# Substitutions in a nanobody designed against a PadR domain protein

The target is a transcription regulator PadR C-terminal domain-containing protein from Chloroflexota.

Target sequence: METATQIYTTQEVLTSLGYPDPLVAARQQARMILLGRMAHYQAALRRLENRWKCTLDDMRARYTAEGDEDFAADDDFLEWQWYADAMRIVENQLAVLAKS

Starting nanobody, numbered sequentially along the chain: EVQLVESGGGLVQPGGSLRLSCAASGRTSSTDGYGWFRQAPGKGRELVASIFASDGSTYYPDSVEGRFTISRDNAKRMVYLQMNSLRAEDTAVYYCAAVVLESSDRYRFYWGQGTQVTVSS

This is the structural model for those sequences.
């Protein structure tokens, strides 16, 4: 522990960084976390699009219209559907933070 | 490991309603969320409702939006699917799934045994 001449409060640190309102600081940190998650989900979705050379909508139409004999496509289809919804939660959370 | 048991399926007329239940047991603390999937003969498993553990958000594809509602009772470890305005194309085996993120880009799905829903006049 440095006991020299100063002990900074959390508020003093935030203020020096340009965040005199703690809610603004918390919102910015949440935004950075969500942007990181968005980038991660986007990479996963791009890998699926590149592997199958189609969109999720194309895959959904194919798998709801005809039989499925490809087990690798089944696992990817399940994950793709879940990733798409998980991505939407991040998008909605970012929109909420923008309104405040 | 998560174990799931579905119930509530059956035969219903077009326009009717049905409520599915899913009892969850085992290690549910690490789940990303729960989903209801359906599978008609010769087709893949289509996600028709998702609910996320992080904030309780729910999502639906256009085919069921406004007709289906997923909900969760954490105290009872139950997940529900309320299905209204049912159509013949909703006929399928419905599966409850617990979804766990095992790596940065891979989900593991734990499945129930499924419950048949048949919509027929």
């Amino acid at each position: 522990m440095e006991t020299a001449t100063q002990i900074y409060t959390t508020q003093e640190v935030l203020t020096s960084l340009g965040y005199p309102d703690p809610l603004v600081a918390a919102r910015q940190q949440a935004r950075m976390i969500l942007l990181g998650r968005m980038a991660h989900y986007q990479a996963a979705l791009r890998r699926l699009e590149n592997r199958w050379k189609c969109t999720l909508d194309d895959m959904r139409a194919r798998y709801t219209a005809e039989g499925d004999e490809d087990f690798a496509a089944d696992d990817d289809f399940l994950e793709w559907q879940w990733y798409a919804d998980a991505m939407r939660i991040v998008e909605n959370q970012l929109a909420v933070l923008a309104k405040s | 490991e998560v174990q799931l048991v579905e119930s509530g399926g059956g035969l219903v007329q077009p326009g009717g309603s049905l409520r599915l239940s899913c009892a969850a047991s085992g290690r549910t603390s690490s789940t990303d969320g729960y989903g209801w999937f359906r599978q008609a003969p010769g087709k893949g498993r289509e996600l028709v409702a998702s609910i996320f553990a992080s904030d309780g958000s729910t999502y639906y594809p256009d085919s069921v939006e406004g007709r289906f509602t997923i909900s969760r009772d954490n105290a009872k470890r139950m997940v529900y699917l309320q299905m209204n305005s049912l159509r013949a194309e909703d006929t399928a085996v419905y599966y409850c799934a617990a979804v766990v993120l095992e790596s940065s880009d891979r989900y593991r799905f734990y499945w129930g045994q499924g419950t048949q829903v048949t919509v027929s006049s």

Every structure and outcome described here is a computed prediction, with no experimental confirmation.

## 1. Y107R

Tyr107, in the binder's CDR3 loop, rests against target Trp82 and Tyr83 and makes a backbone hydrogen bond to Glu79. One would expect the Y107R variant to bind more tightly than the starting nanobody, and it becomes the working design.

Arg107 forms a salt bridge with target Glu79 and a hydrogen bond to Tyr83, which plausibly outweigh its closeness to the target's like-charged Arg47. The whole binder also shifts, and its Asp32 trades a hydrogen bond to target Trp82 for bonds to His40 and Tyr83.

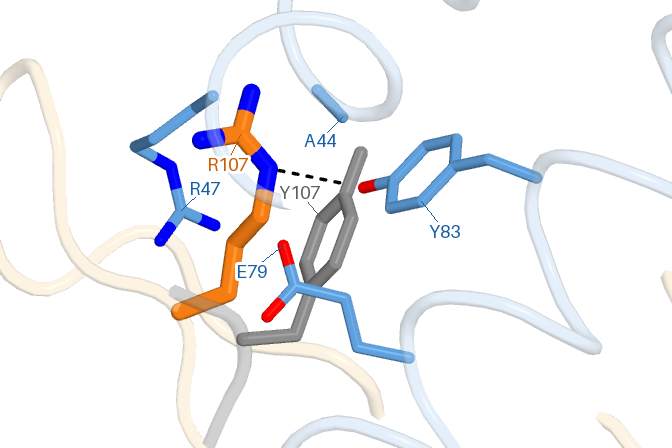
Y107R with the old binder laid onto the new pose, showing the old side chain in gray, the new one in orange, and target Arg47, Glu79 and Tyr83 in blue. Dashes in these pictures mark polar contacts in a single prediction; the text goes by what most predictions agree on, which may be fewer bonds.

## 2. D55S

Binder Asp55, in CDR2, forms a salt bridge with target Arg37. The sequence containing D55S is predicted to bind far more loosely and is set aside.

No reliable placement of the binder emerges. Serine can make hydrogen bonds but has no charge, so the lost pairing with the arginine is a likely cause.

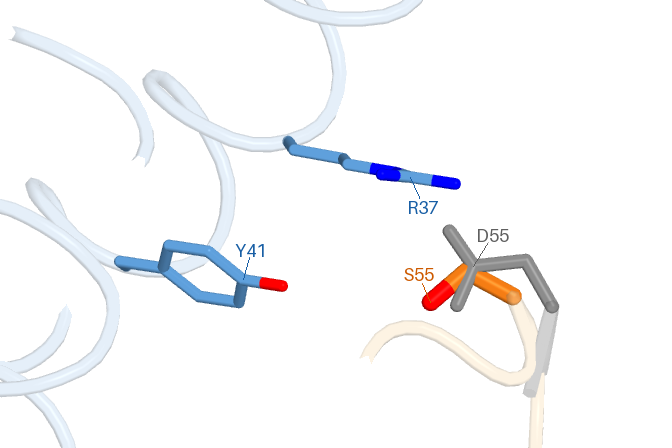
D55S laid onto the earlier pose, beside target Arg37 and Tyr41.

## 3. F52I and R107K

Binder Phe52, in CDR2, sits among target His40, Tyr41, Trp82, Tyr83 and Ala86, while binder Arg107 engages target Glu79 and Tyr83. Against the working design, the predicted binding outcome for F52I with R107K is a large loss, and neither is kept.

The modelled complex is too uncertain to interpret. Isoleucine lacks a flat aromatic face, and lysine lacks arginine's broad hydrogen-bonding head, so either substitution could be responsible.

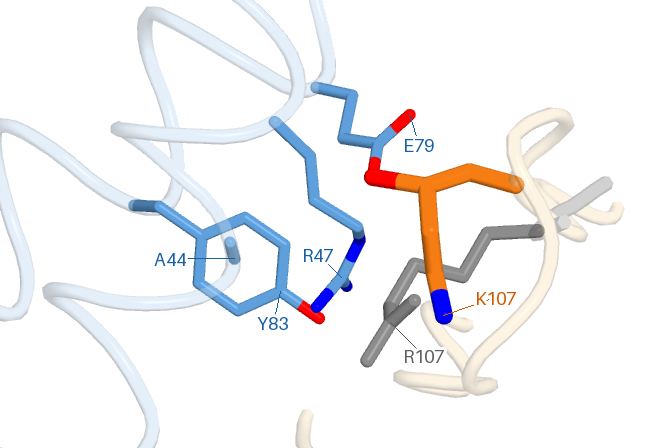
R107K near target Arg47, Glu79 and Tyr83.

## 4. D32P and Y59N

Binder Asp32, in CDR1, hydrogen-bonds to target His40 and Tyr83. Binder Tyr59, in CDR2, hydrogen-bonds to target Tyr41 and lies against Ala86, Ile89 and Val90. Per the model, D32P with Y59N probably impairs recognition severely, and the pair is dropped.

The binder finds no dependable position. Proline removes a polar side chain and constrains the backbone, while asparagine gives up a ring, and these effects cannot be separated.

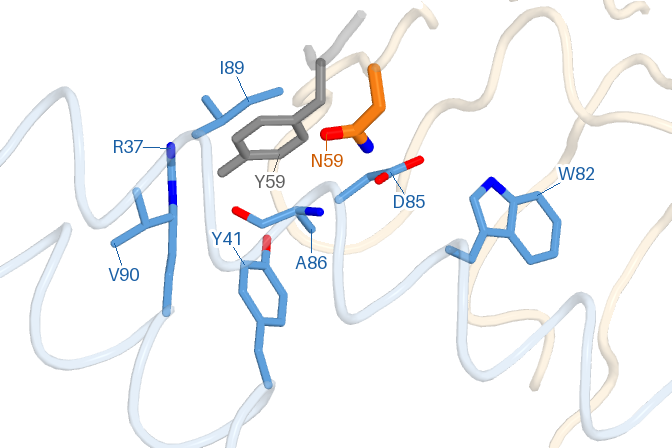
Y59N among target Tyr41, Ala86, Ile89 and Val90.

## 5. Y59E

Here binder Tyr59 alone changes, where it covers target Tyr41, Ala86, Ile89 and Val90. The computed outcome of Y59E is a large loss of binding, so tyrosine stays.

There is no trustworthy pose to inspect. A carboxylate would presumably suit this mostly nonpolar patch poorly, especially with target Asp85 nearby.

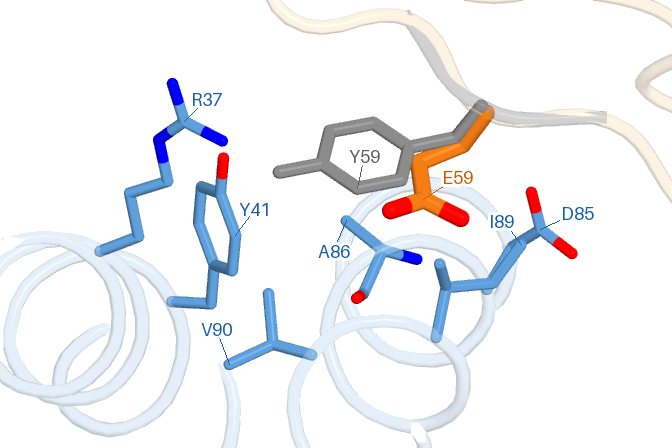
Y59E laid onto the earlier pose, near target Tyr41, Asp85 and Ile89.

## 6. T58N

Binder Thr58, in CDR2, has no consistent contact with the target. Predicted affinity following T58N turns out about unchanged, and the working design keeps threonine.

Asn58 does not engage the target either, which probably explains the tolerance. Small contact changes in CDR3, including backbone hydrogen bonds to target Arg47 and Arg51, bring no net benefit.

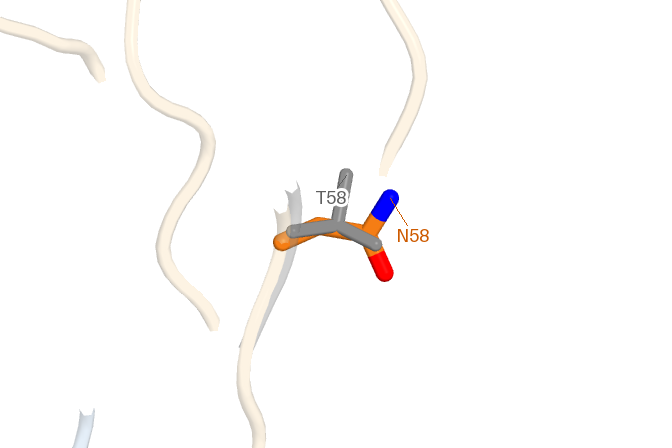
T58N, with no target residue close enough to be drawn.

## 7. S57Q and Y59A

Binder Ser57 and Tyr59, both in CDR2, hydrogen-bond to target Tyr41, and the Tyr59 ring covers the adjoining nonpolar patch. One would expect the variant with S57Q and Y59A to bind more weakly than the working design, which stands.

Gln57 hydrogen-bonds to and leans on target Arg37 and Tyr41, while Ala59 touches only target Asp85. Binder Phe52 loses contact with target His40. The glutamine's contacts may fail to repay the lost packing, though neither substitution is isolated.

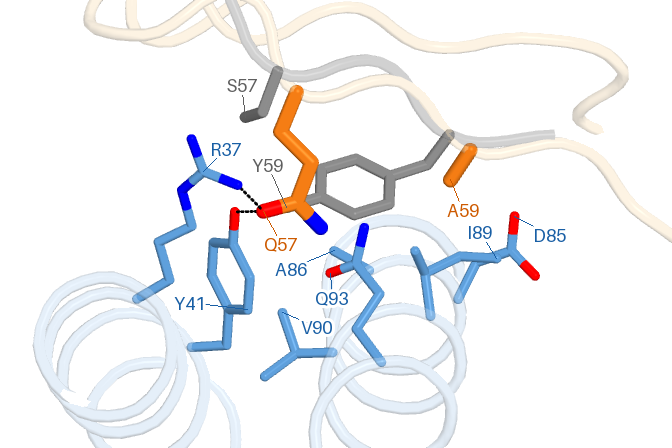
S57Q and Y59A near target Arg37, Tyr41, Asp85 and Ile89.

## 8. G33H

Binder Gly33, in CDR1, just grazes target Trp82. The sequence containing G33H is predicted to bind much more loosely and is discarded.

No convincing arrangement of the complex results. There may be little room for a side chain beside the tryptophan, or the loop may depend on glycine's backbone freedom.

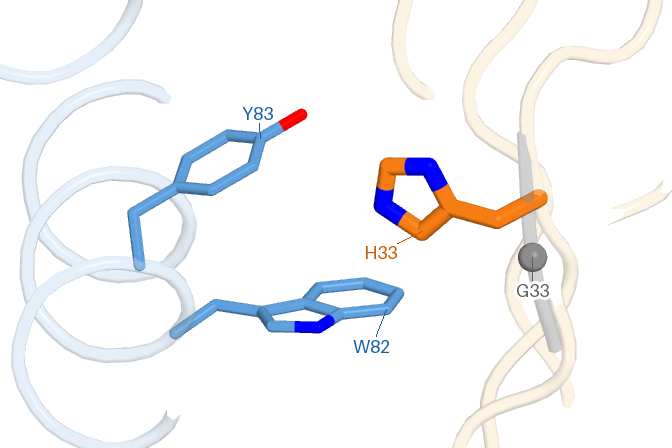
G33H beside target Trp82 and Tyr83.

## 9. F52L and D105G

Binder Phe52 nestles in the aromatic cluster around target Trp82. Binder Asp105, in CDR3, lies against target Arg47 and makes a backbone hydrogen bond to it. The modelled binding outcome for F52L with D105G is a large loss, and the working design is unchanged.

The pose is unresolved. Both variants with an aliphatic residue at binder position 52 fare badly, which suggests that the ring matters, but each carries a second substitution.

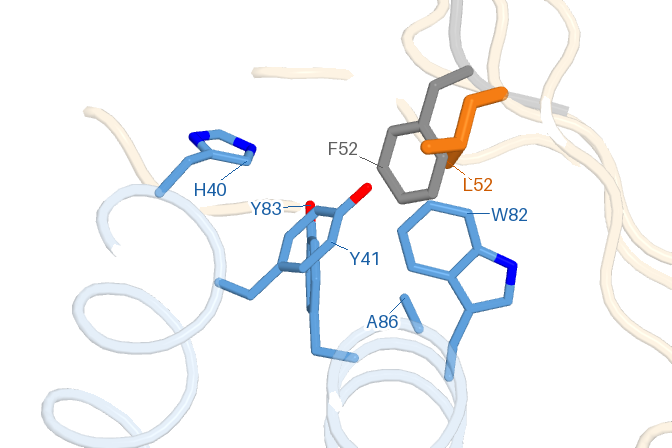
F52L among target His40, Tyr41, Trp82, Tyr83 and Ala86.

## 10. Y59M

Binder Tyr59 offers a hydrogen bond to target Tyr41 and a ring to the surface around Ile89. Per the model, Y59M probably impairs recognition greatly, and it is not adopted.

The binder cannot be placed with confidence. Methionine is nonpolar but flexible, so hydrophobicity alone seems unable to stand in for tyrosine in this pose.

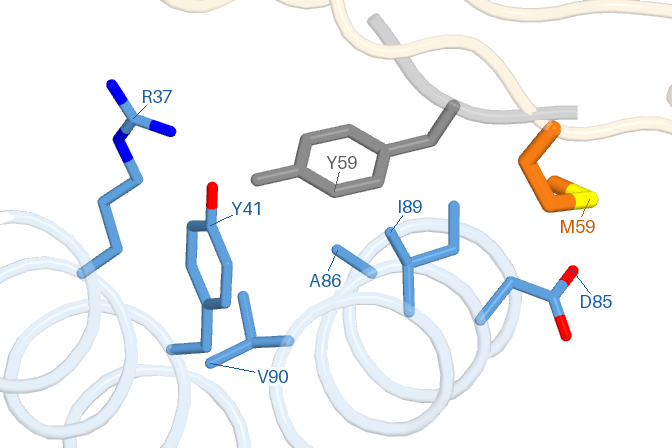
Y59M near target Tyr41, Ala86, Ile89 and Val90.

## 11. Y59G and D105G

This variant removes the side chains of binder Tyr59, which lies on the target's Tyr41 patch, and binder Asp105, which meets target Arg47. The predicted outcome of Y59G with D105G is a large gain in binding, and both join Y107R in the working design.

The binder shifts. Gly59 only brushes target Asp85 and Ile89, and Gly105 makes a backbone hydrogen bond to target Tyr83. Binder Asp32 returns to target Trp82, while framework Arg45 and Glu46 gain contacts with target Gln81 and Arg60, respectively.

The glycines may permit a better overall fit, one that the other replacements of Tyr59 do not reach. Neither substitution is tested alone, so the credit belongs to the pair.

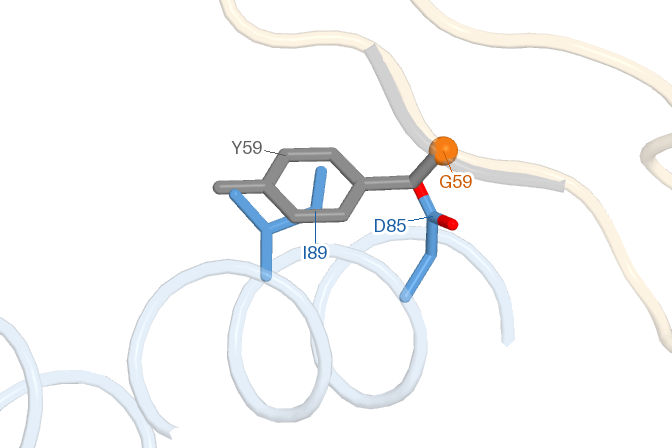
Y59G with the old binder laid onto the new pose, beside target Asp85 and Ile89.

## 12. G105L

Binder Gly105 hydrogen-bonds to target Tyr83 through its backbone. Computed affinity following G105L turns out essentially the same, and glycine is retained.

Leu105 preserves that bond, and binder Ser104 and Arg107 add hydrogen bonds to target His40 and Tyr83, respectively. A backbone contact can survive a change of side chain, which probably explains why glycine itself is not required here.

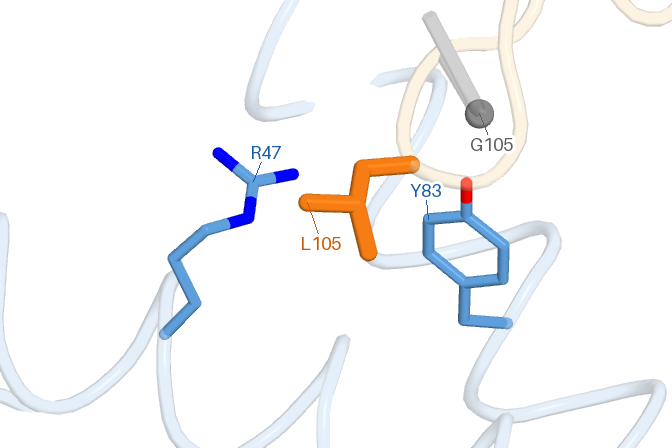
G105L near target Arg47 and Tyr83.

## 13. V99L

Binder Val99, in CDR3, presses against target Trp82. One would expect the V99L variant to bind far more weakly than the working design, so valine remains.

Leu99 reaches both Trp82 and Tyr83 of the target, but the binder moves, and its Asp32, Arg45 and Glu46 lose the contacts gained in variant 11. The longer side chain seems to push the binder out of a favorable position despite touching more of the target locally.

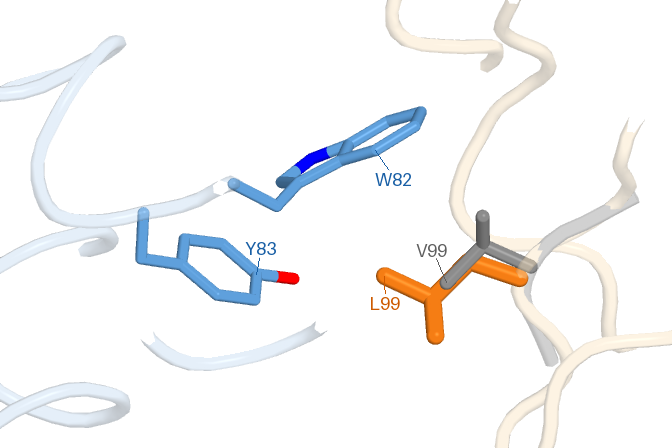
V99L with the old binder laid onto the new pose, beside target Trp82 and Tyr83.

## 14. S50T and S57A

In the binder's CDR2, Ser50 touches target Trp82 and hydrogen-bonds to Asp85, while binder Ser57 skims target Ile89 and Gln93. The sequence containing S50T and S57A is predicted to bind far more loosely and is not kept.

Thr50 preserves the serine's contacts and adds target Ile89, and Ala57 stays peripheral. However, binder Asp32 and Leu47 both lose contact with target Trp82. The added methyl group may disturb the fit there, or the hydroxyl lost at position 57 may matter.

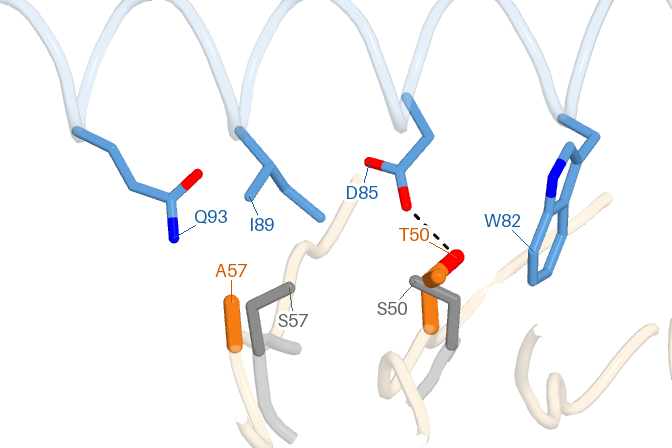
S50T and S57A near target Trp82, Asp85, Ile89 and Gln93.

## 15. G33D and V99L

Binder Gly33 lightly touches target Trp82, and binder Val99 sits against the same residue. Relative to the working design, the predicted binding outcome for G33D with V99L is a large loss, and both are rejected.

No credible pose is obtained. V99L is already damaging alone, so the share due to aspartate is unknown, although crowding would agree with G33H.

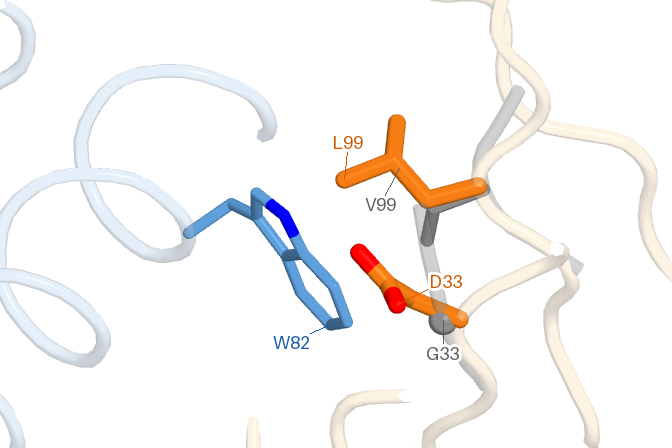
G33D and V99L laid onto the earlier pose, around target Trp82.

## 16. F109P

Binder Phe109, in CDR3, lies across target Leu78, Glu79 and Trp82. Per the model, F109P probably impairs recognition sharply, so phenylalanine stays.

The geometry of the complex becomes uncertain. Proline cannot cover the same stretch of target helix and may also distort the loop that carries binder Arg107.

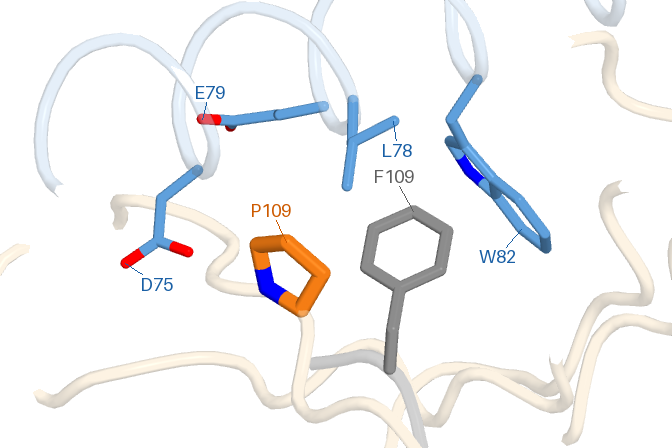
F109P near target Asp75, Leu78, Glu79 and Trp82.

## 17. S54V and R107Y

Binder Ser54, in CDR2, scarcely reaches target Arg37. Binder Arg107 hydrogen-bonds to target His40 and contacts Glu79 and Tyr83. The modelled outcome of S54V with R107Y is a large loss of binding, and neither is carried forward.

Val54 settles against target Arg37. Tyr107 adds contact with target Trp82 but lacks the His40 bond, and binder Glu46 loses its salt bridge to target Arg60. A preference for arginine agrees with variant 1, though valine may contribute to the loss.

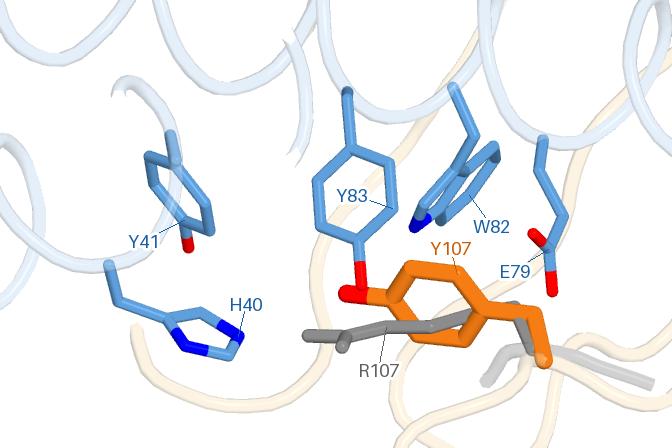
R107Y among target His40, Glu79, Trp82 and Tyr83.

## 18. S57G

Binder Ser57 makes only glancing contact with target Ile89 and Gln93. Predicted affinity following S57G turns out much lower, and serine is retained.

Gly57 still grazes target Ile89. Elsewhere, binder Ser50, Phe52 and Arg107 gain contacts, while binder Glu46 loses its salt bridge. These mixed changes do not clearly explain so large an effect, and a more flexible CDR2 is only one possibility.

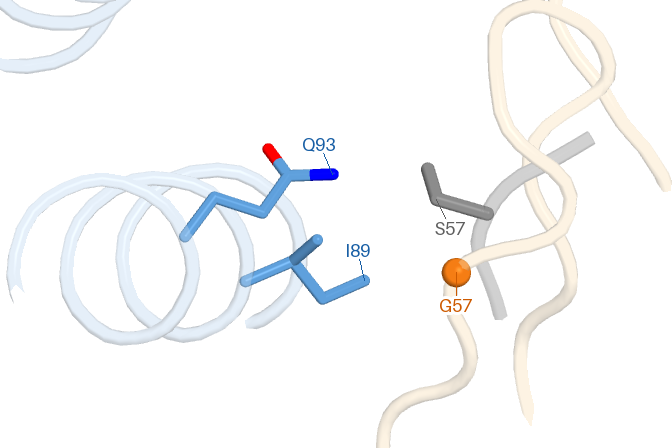
S57G beside target Ile89 and Gln93.

## 19. D32S and V99I

Binder Asp32 hydrogen-bonds to target Trp82, against which binder Val99 also rests. One would expect the variant with D32S and V99I to bind far more weakly than the working design, which is kept.

The prediction gives no firm placement. Serine may be too short to hold the hydrogen bond, or isoleucine too bulky, as leucine appears to be.

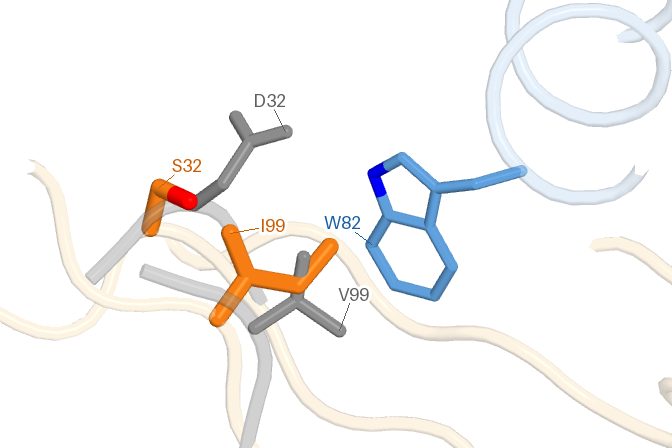
D32S and V99I laid onto the earlier pose, around target Trp82.

## What this target wants from a binder

The best design overall is variant 11, which carries Y59G, D105G and Y107R. Its interface is modelled with confidence, and it is predicted to bind far better than the starting nanobody.

Final sequence: EVQLVESGGGLVQPGGSLRLSCAASGRTSSTDGYGWFRQAPGKGRELVASIFASDGSTGYPDSVEGRFTISRDNAKRMVYLQMNSLRAEDTAVYYCAAVVLESSGRRRFYWGQGTQVTVSS

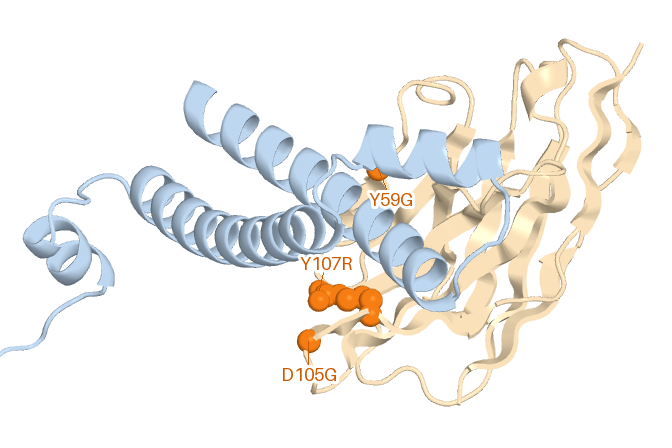
The whole final complex, with the target in pale blue, the binder in pale orange, and Y59G, D105G and Y107R marked by orange spheres.

The predictions favor a close fit around Trp82 on the target's helical surface. Binder Leu47, Ser50, Phe52, Val99 and Phe109 surround it, and binder Asp32 hydrogen-bonds to it. Aromatic rings appear preferable at binder positions 52 and 109, with compact residues at 33, 50 and 99, although the evidence for positions 32, 50 and 52 comes only from paired substitutions. Framework Phe37 and Trp111 cover target Leu78 but are untested.

Around this core, the predictions favor complementary charges. Binder Asp55 pairs with target Arg37, binder Glu46 with target Arg60, and binder Arg106 with target Asp76 and Glu79. Arginine is preferred to tyrosine at binder position 107, and serine is worth keeping at 57 despite its slight contact. Glycine at 59 is favored together with replacement of Asp105, where glycine and leucine serve about equally, and position 58 tolerates asparagine.

The predictions argue against adding bulk beside target Trp82, removing the charge at binder position 55, or placing glycine at 57 or proline at 109. They also favor judging the whole pose, since a side chain can gain contacts while the binder as a whole fits less well.